The target is an archaeal DUF5615 domain-containing protein, possibly a single domain of it. Its site combines a strand near the C-terminus with neighbouring helices and loops, mixing hydrophobic and charged side chains.

Target sequence: MLKFLVDECTGAKVSDALSKDGFSAEYVGRIMKGARDERVLQKALEEEKILITNDKDFGEIIYRKGKPHAGVILLRLEKDFPEDRISTIRSIIEELDRETLNQKFIVASEKGVRVRP

Starting minibinder, 69 residues: QPDFDDPGGDGIPVFNAREIRSPREYLAALERNYRREMARWTDPRERARLRELYRRLRARALRRVRAAQ

Folding the sequences together gives this model.
Amino acid sequence: MLKFLVDECTGAKVSDALSKDGFSAEYVGRIMKGARDERVLQKALEEEKILITNDKDFGEIIYRKGKPHAGVILLRLEKDFPEDRISTIRSIIEELDRETLNQKFIVASEKGVRVRP
Amino acid sequence: QPDFDDPGGDGIPVFNAREIRSPREYLAALERNYRREMARWTDPRERARLRELYRRLRARALRRVRAAQ
Repeated sequence: MLKFLVDECTGAKVSDALSKDGFSAEYVGRIMKGARDERVLQKALEEEKILITNDKDFGEIIYRKGKPHAGVILLRLEKDFPEDRISTIRSIIEELDRETLNQKFIVASEKGVRVRP
Repeated sequence: QPDFDDPGGDGIPVFNAREIRSPREYLAALERNYRREMARWTDPRERARLRELYRRLRARALRRVRAAQ
């Protein structure tokens, strides 16, 4: 079963929708309000959760600072309402497999998904 | 260092009702993206993983083309 940690900036509606879909999803704003990005990433890694975020600074943390992760979905949407975020994540889960999502940095937009090692 | 601000019009087309109008168009976009992604990656392990991902996505796309006939 896929497990998710939803970043504070991404919003509780996303975690709530994923939980309703039957996934393990926790919201940073509920369990770690105000936590720094590195702390959020560390929590996701420890619990083997895929981090869902709108904050591109996680790319810097992972690729420049070399911090490990269990998977990241970075949302870069032009239309960025909660429903758009939810729809995008649902499509990613449906179209990709666990191996592709696990331990990969994924950048998602309306034009597609880029998987980074 | 990757550029995380680039939205990229050539990402893997895992969904897109706005830009992919038919299963055939989706399949064509997928094949174009495969060529671009394989040219970008040099690590043999990652190339093998992407090759397998694209095989699965292509099989799904072909089923969609067949179902649309």

Every structure and outcome here is computed, with nothing measured in a laboratory. Each trial changes the reference, meaning the best binder so far. Residues belong to the binder unless marked as the target's.

## Trial 1

Should the variant with A17P and L50W bind worse than the starting design? No, it is predicted to bind better. On helix 2, L50 has no stable contact, whereas the larger tryptophan rests against target R116 and P117. Loop position 17 makes no lasting contact either way. The pose shifts, moving I12's backbone pairing from target V113 to V115. Tryptophan's reach is a plausible cause, though not isolated. Both changes are kept.

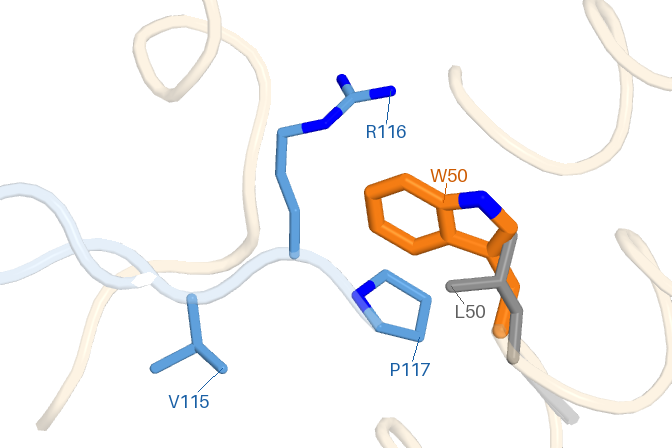
L50W beside target V115, R116 and P117, with the old side chain gray, the new one orange and target residues blue. Throughout, dashed lines are the polar contacts of just the one model drawn; only those that persist from model to model count as bonds in the text.

## Trial 2

Might I12S with W50M bind more poorly? Yes, far poorer binding is expected, with no reliable pose. In the reference, strand residue I12 pairs with target V115, and W50 covers target R116 and P117. Serine favors strands less and methionine lacks a broad ring, so either could be responsible. Neither is kept.

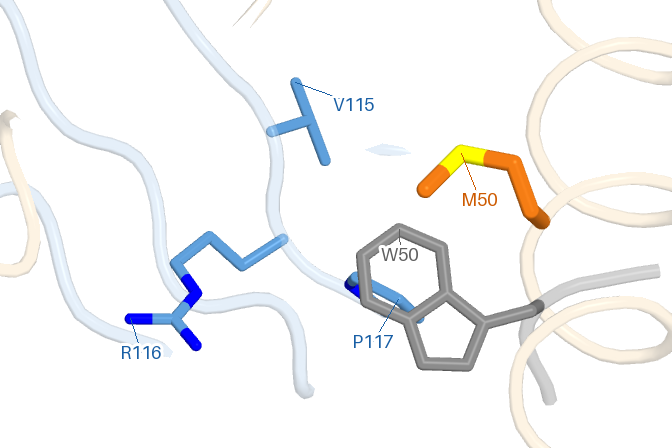
W50M beside target V115, R116 and P117.

## Trial 3

Do G8I and F15N sacrifice binding strength? Yes, predicted strength falls. In the loop, I8 gains packing against target K111 and a backbone hydrogen bond to target R114, while G9 loses its own. Strand position 15 only grazes the target before and after. These contacts do not clearly explain the decline, and the reference stands.

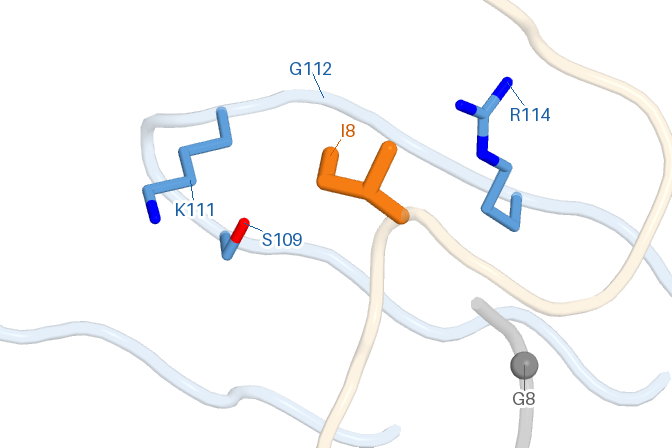
G8I near target S109, K111, G112 and R114.

## Trial 4

What would you expect D10P and Y26R to do to binding? They are predicted to strengthen it greatly. Loop position 10 trades a salt bridge with target R116 for packing against it. On helix 1, arginine forms a salt bridge with target E95, where tyrosine has no steady partner. The pose shifts, bringing P7 and P13 onto target R114 and V14 onto target V115. A stiffer loop and better charge pairing may both contribute, and both changes carry forward.

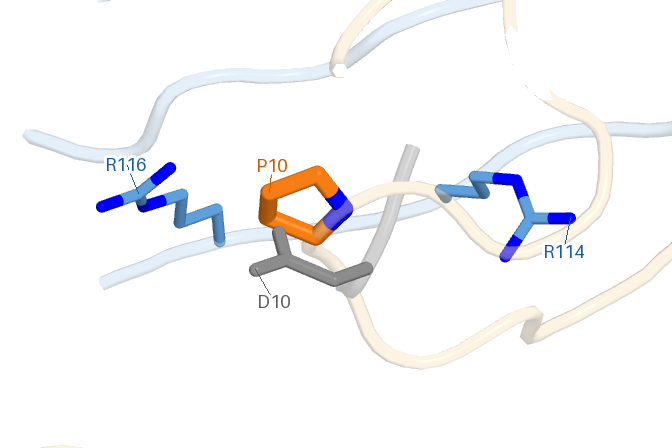
D10P beside target R114 and R116.

## Trial 5

Should F4L with W50Y bind worse than the reference? No, better binding is predicted. Leucine keeps this loop position against target G59, Y63 and F105, adding contact with target R116 and a backbone hydrogen bond to target R114. The smaller ring at position 50 retains target P117 but releases R116. The two changes cannot be credited separately, and both enter the reference.

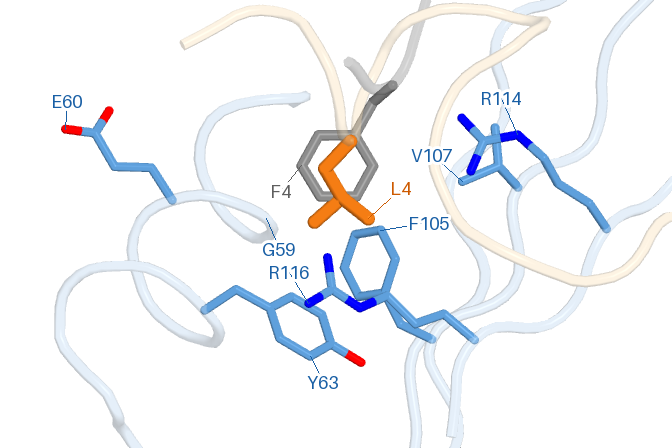
F4L among target G59, Y63, F105, R114 and R116.

## Trial 6

Might I12V with F15E bind more poorly? Yes, much poorer binding is expected, and the binder cannot be placed confidently. F15 now sits against target S91, I92, E95, L96 and V113. Glutamate would bring negative charge to a largely hydrophobic patch beside another glutamate. That seems harsher than shortening I12 to strand-friendly valine, though neither is tested alone. Both are dropped.

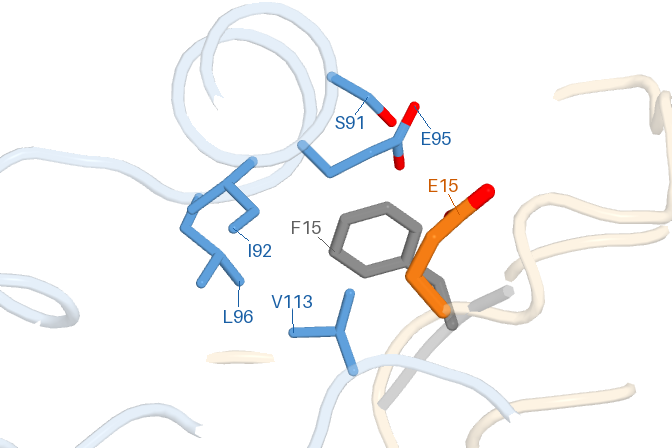
F15E among target S91, I92, E95, L96 and V113.

## Trial 7

Do L57K and R64E cost binding strength? Yes, the predicted loss is large, leaving no dependable pose. On helix 2, R64 forms a salt bridge with target E95, which glutamate would probably repel. L57 only brushes target L96 and T100, but lysine might disturb the binder's own packing. The reference stays.

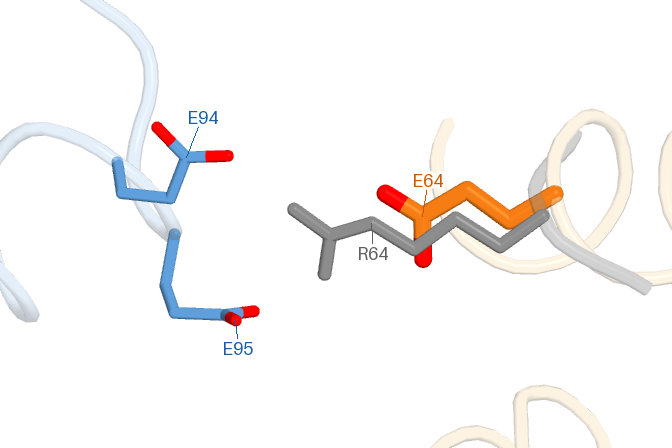
R64E near target E94 and E95, with the variant laid onto the reference pose.

## Trial 8

What, if anything, should L4F and R18T do to binding? Little change is predicted. Phenylalanine keeps the backbone bond to target R114 and lies against target G59 and E60, giving up target Y63, F105 and R116. In the loop after the strand, threonine barely reaches target E110, which arginine leans on. These losses appear tolerated, but the reference is retained.

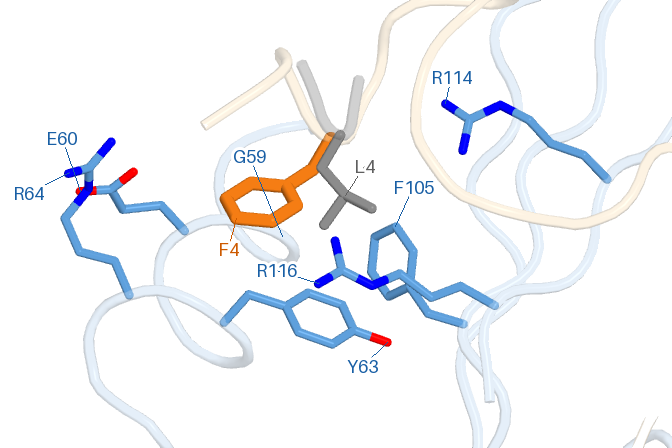
L4F among target G59, E60, Y63, F105 and R114.

## Trial 9

Should L4F with N16P bind worse than the reference? Yes, far worse in the prediction, which yields no trustworthy pose. Loop residue N16 hydrogen-bonds to the backbone of target E110 and K111. Proline cannot donate such bonds and restricts the backbone. Since L4F is tolerated in trial 8, N16P is the likelier cause. Neither is adopted.

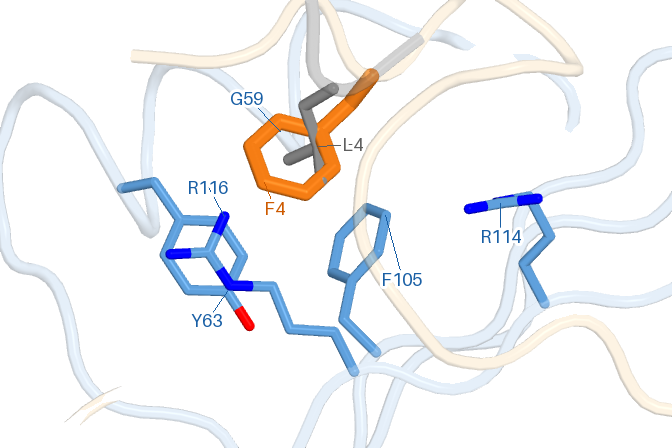
L4F beside target G59, Y63, F105, R114 and R116.

## Trial 10

Might P17I with R18H bind more poorly? No, similar binding is expected. Isoleucine, like proline, only skims target S91, and histidine preserves the contact with target E110. These loop positions seem peripheral enough to accept different side chains. The reference is unchanged.

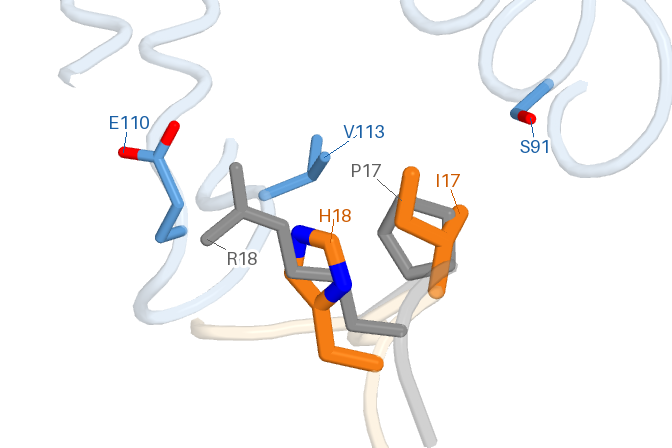
P17I and R18H near target S91, E110 and V113.

## Trial 11

Do D5N and I12R sacrifice binding strength? Yes, modelled strength drops sharply, and no convincing pose emerges. Asparagine removes the charge behind loop residue D5's salt bridge with target K56. Position 12 pairs with target V115, so arginine there might be repelled by the target's flanking R114 and R116. Both changes are discarded.

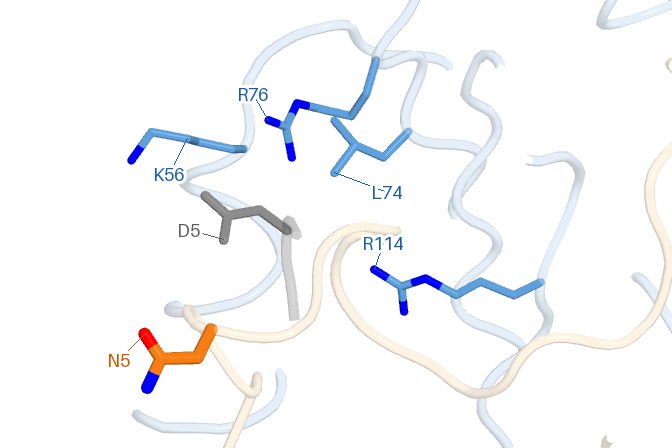
D5N near target K56, L74, R76 and R114, with the variant laid onto the reference pose.

## Trial 12

How would you expect E46L and L53I, both on helix 2, to affect binding? They are predicted to weaken it greatly. L46 gains contact with target P117, and I53 still meets target K104, V115 and P117. However, L4 leaves target Y63, and both L4 and P7 lose backbone bonds to target R114. Altered helix packing may unsettle that loop. The reference holds.

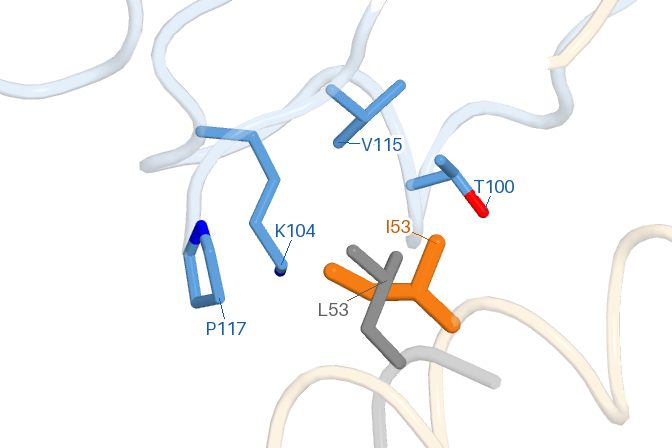
L53I among target T100, K104, V115 and P117.

## Trial 13

Should V14Y with L53M bind worse than the reference? Yes, weaker binding is predicted. Tyrosine keeps the strand pairing and additionally reaches target E95 and L96, while methionine adds target R116. Yet L4 loses target F105 and its bond to target R114. The longer side chains may gain their contacts at the loop's expense, and neither is kept.

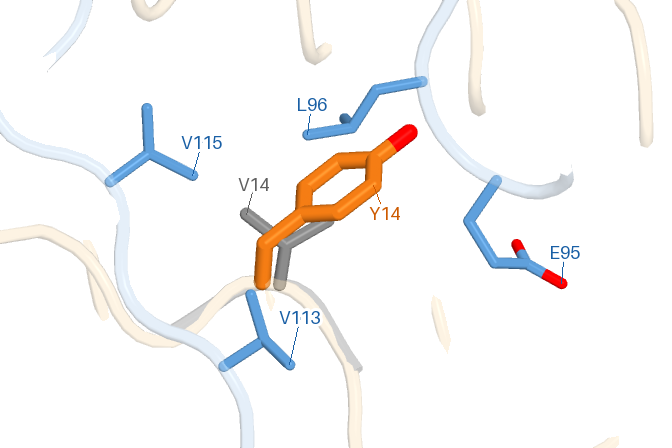
V14Y among target E95, L96, V113 and V115.

## Trial 14

Might G11T with V14T bind more poorly? Yes, far poorer binding is expected. Unlike the lightly touching glycine, T11 hydrogen-bonds to target R114 and presses against target V115 and R116. T14 adds a bond to the backbone of target V113. But the pose shifts, and L4 loses target Y63, F105 and its R114 bond, which may outweigh those gains. Both changes are set aside.

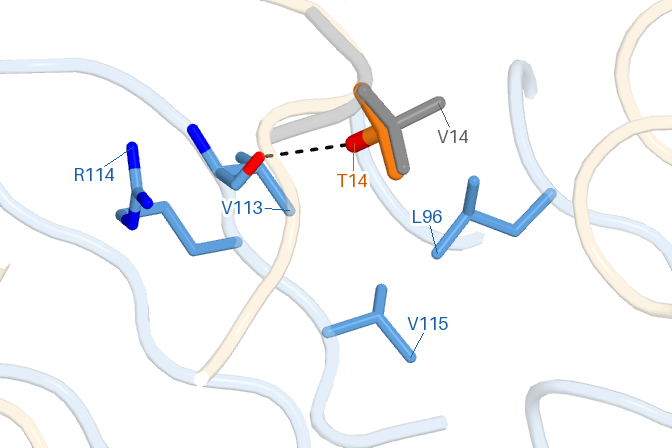
V14T beside target L96, V113, R114 and V115.

## Trial 15

Do R49K and L57S give up binding strength? Yes, a large loss is computed, without a reliable pose. R49 lies against target P117, and lysine keeps its charge but not its flat tip. L57 hardly meets the target, so serine may instead weaken helix 2 or its packing, consistent with trial 7. The reference remains.

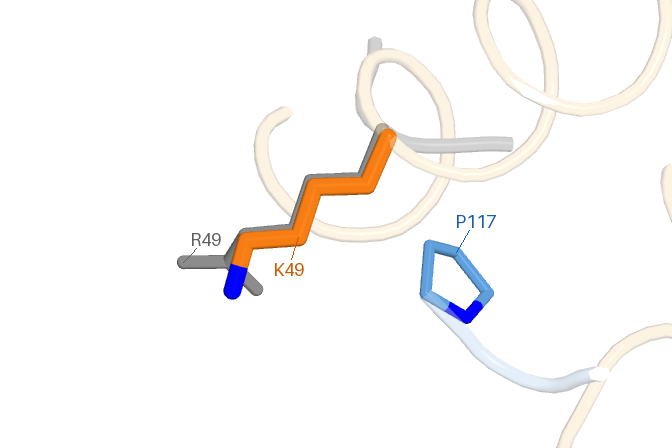
R49K near target P117, with the variant laid onto the reference pose.

## Trial 16

What should P13D and L53V do to binding? They are expected to weaken it severely. On the strand, aspartate replaces proline's packing against target R114 with a salt bridge. The shorter valine keeps target P117 but loses K104 and V115, while L4 and D5 also shed contacts. The new charge pair apparently cannot compensate, and neither change is retained.

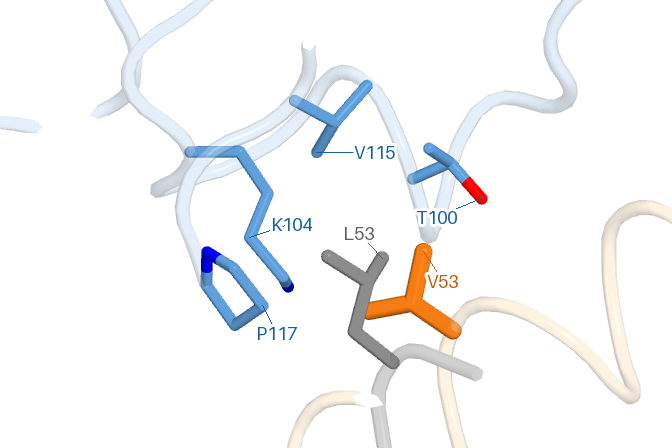
L53V among target T100, K104, V115 and P117.

## Trial 17

Should D3S with R60Q bind worse than the reference? No, it is predicted to bind about the same. Loop position 3 only grazes target R114 either way. On helix 2, glutamine exchanges arginine's bonds to the backbone of target E94 and E95 for bonds to target D97 and T100, plausibly an even trade. The reference is kept.

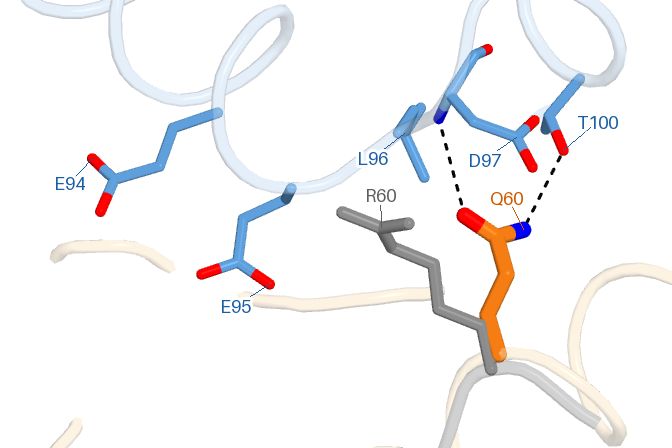
R60Q near target E94, E95, D97 and T100.

## Trial 18

Might L4S with F15L bind more poorly? Yes, much poorer binding is expected. Small, polar serine holds none of L4's contacts, and D5 loses its salt bridge with target K56. L15 preserves the strand pairing but no longer packs against target I92 and L96. Reduced hydrophobic cover at either site could explain the result, and both changes are rejected.

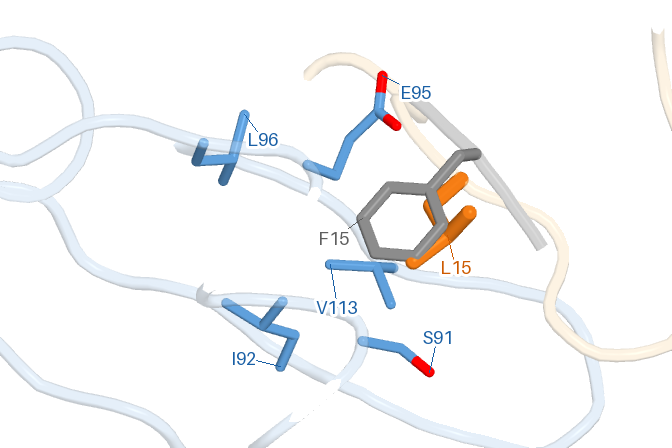
F15L among target S91, I92, E95, L96 and V113.

## What the predictions favor

The best design comes from trial 5. It carries F4L, D10P, A17P, Y26R and L50Y, and is predicted to bind far better than the start, with a confidently modelled interface.

Final sequence: QPDLDDPGGPGIPVFNPREIRSPRERLAALERNYRREMARWTDPRERARYRELYRRLRARALRRVRAAQ

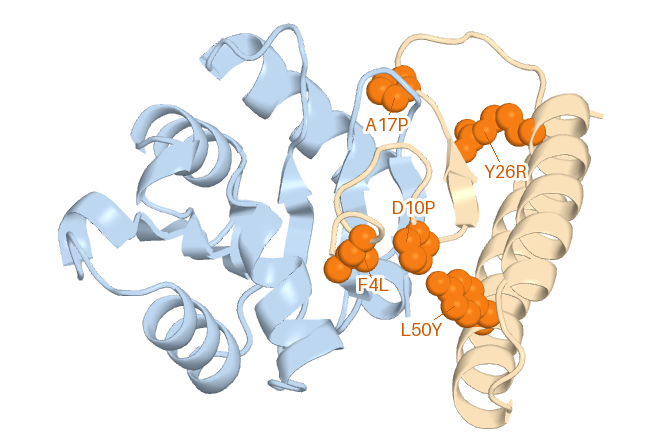
The final complex, with the target pale blue, the binder pale orange and side chains that differ from the start as orange spheres.

The predictions favor a binder strand, positions 12 to 15, paired with target V113 and V115. Its preferred residues include hydrophobic I12 and V14 and aromatic F15 against target I92 and L96, followed by hydrogen-bonding N16. The preceding loop does best with leucine or phenylalanine at position 4, acidic D5 facing target K56, P10 against target R116, and backbone bonds to target R114. On the helices, the favored pattern is arginine at 26 and 64 around target E95, an aromatic ring at 50 over target P117, and leucine at 53 and 57.

Because changes come in pairs, these individual preferences are inferences. Positions 3, 17, 18 and 60 appear tolerant. The predictions disfavor polar replacements at the hydrophobic positions, negative charge near target E95, proline at 16, and added contacts that come with a loosened loop around L4.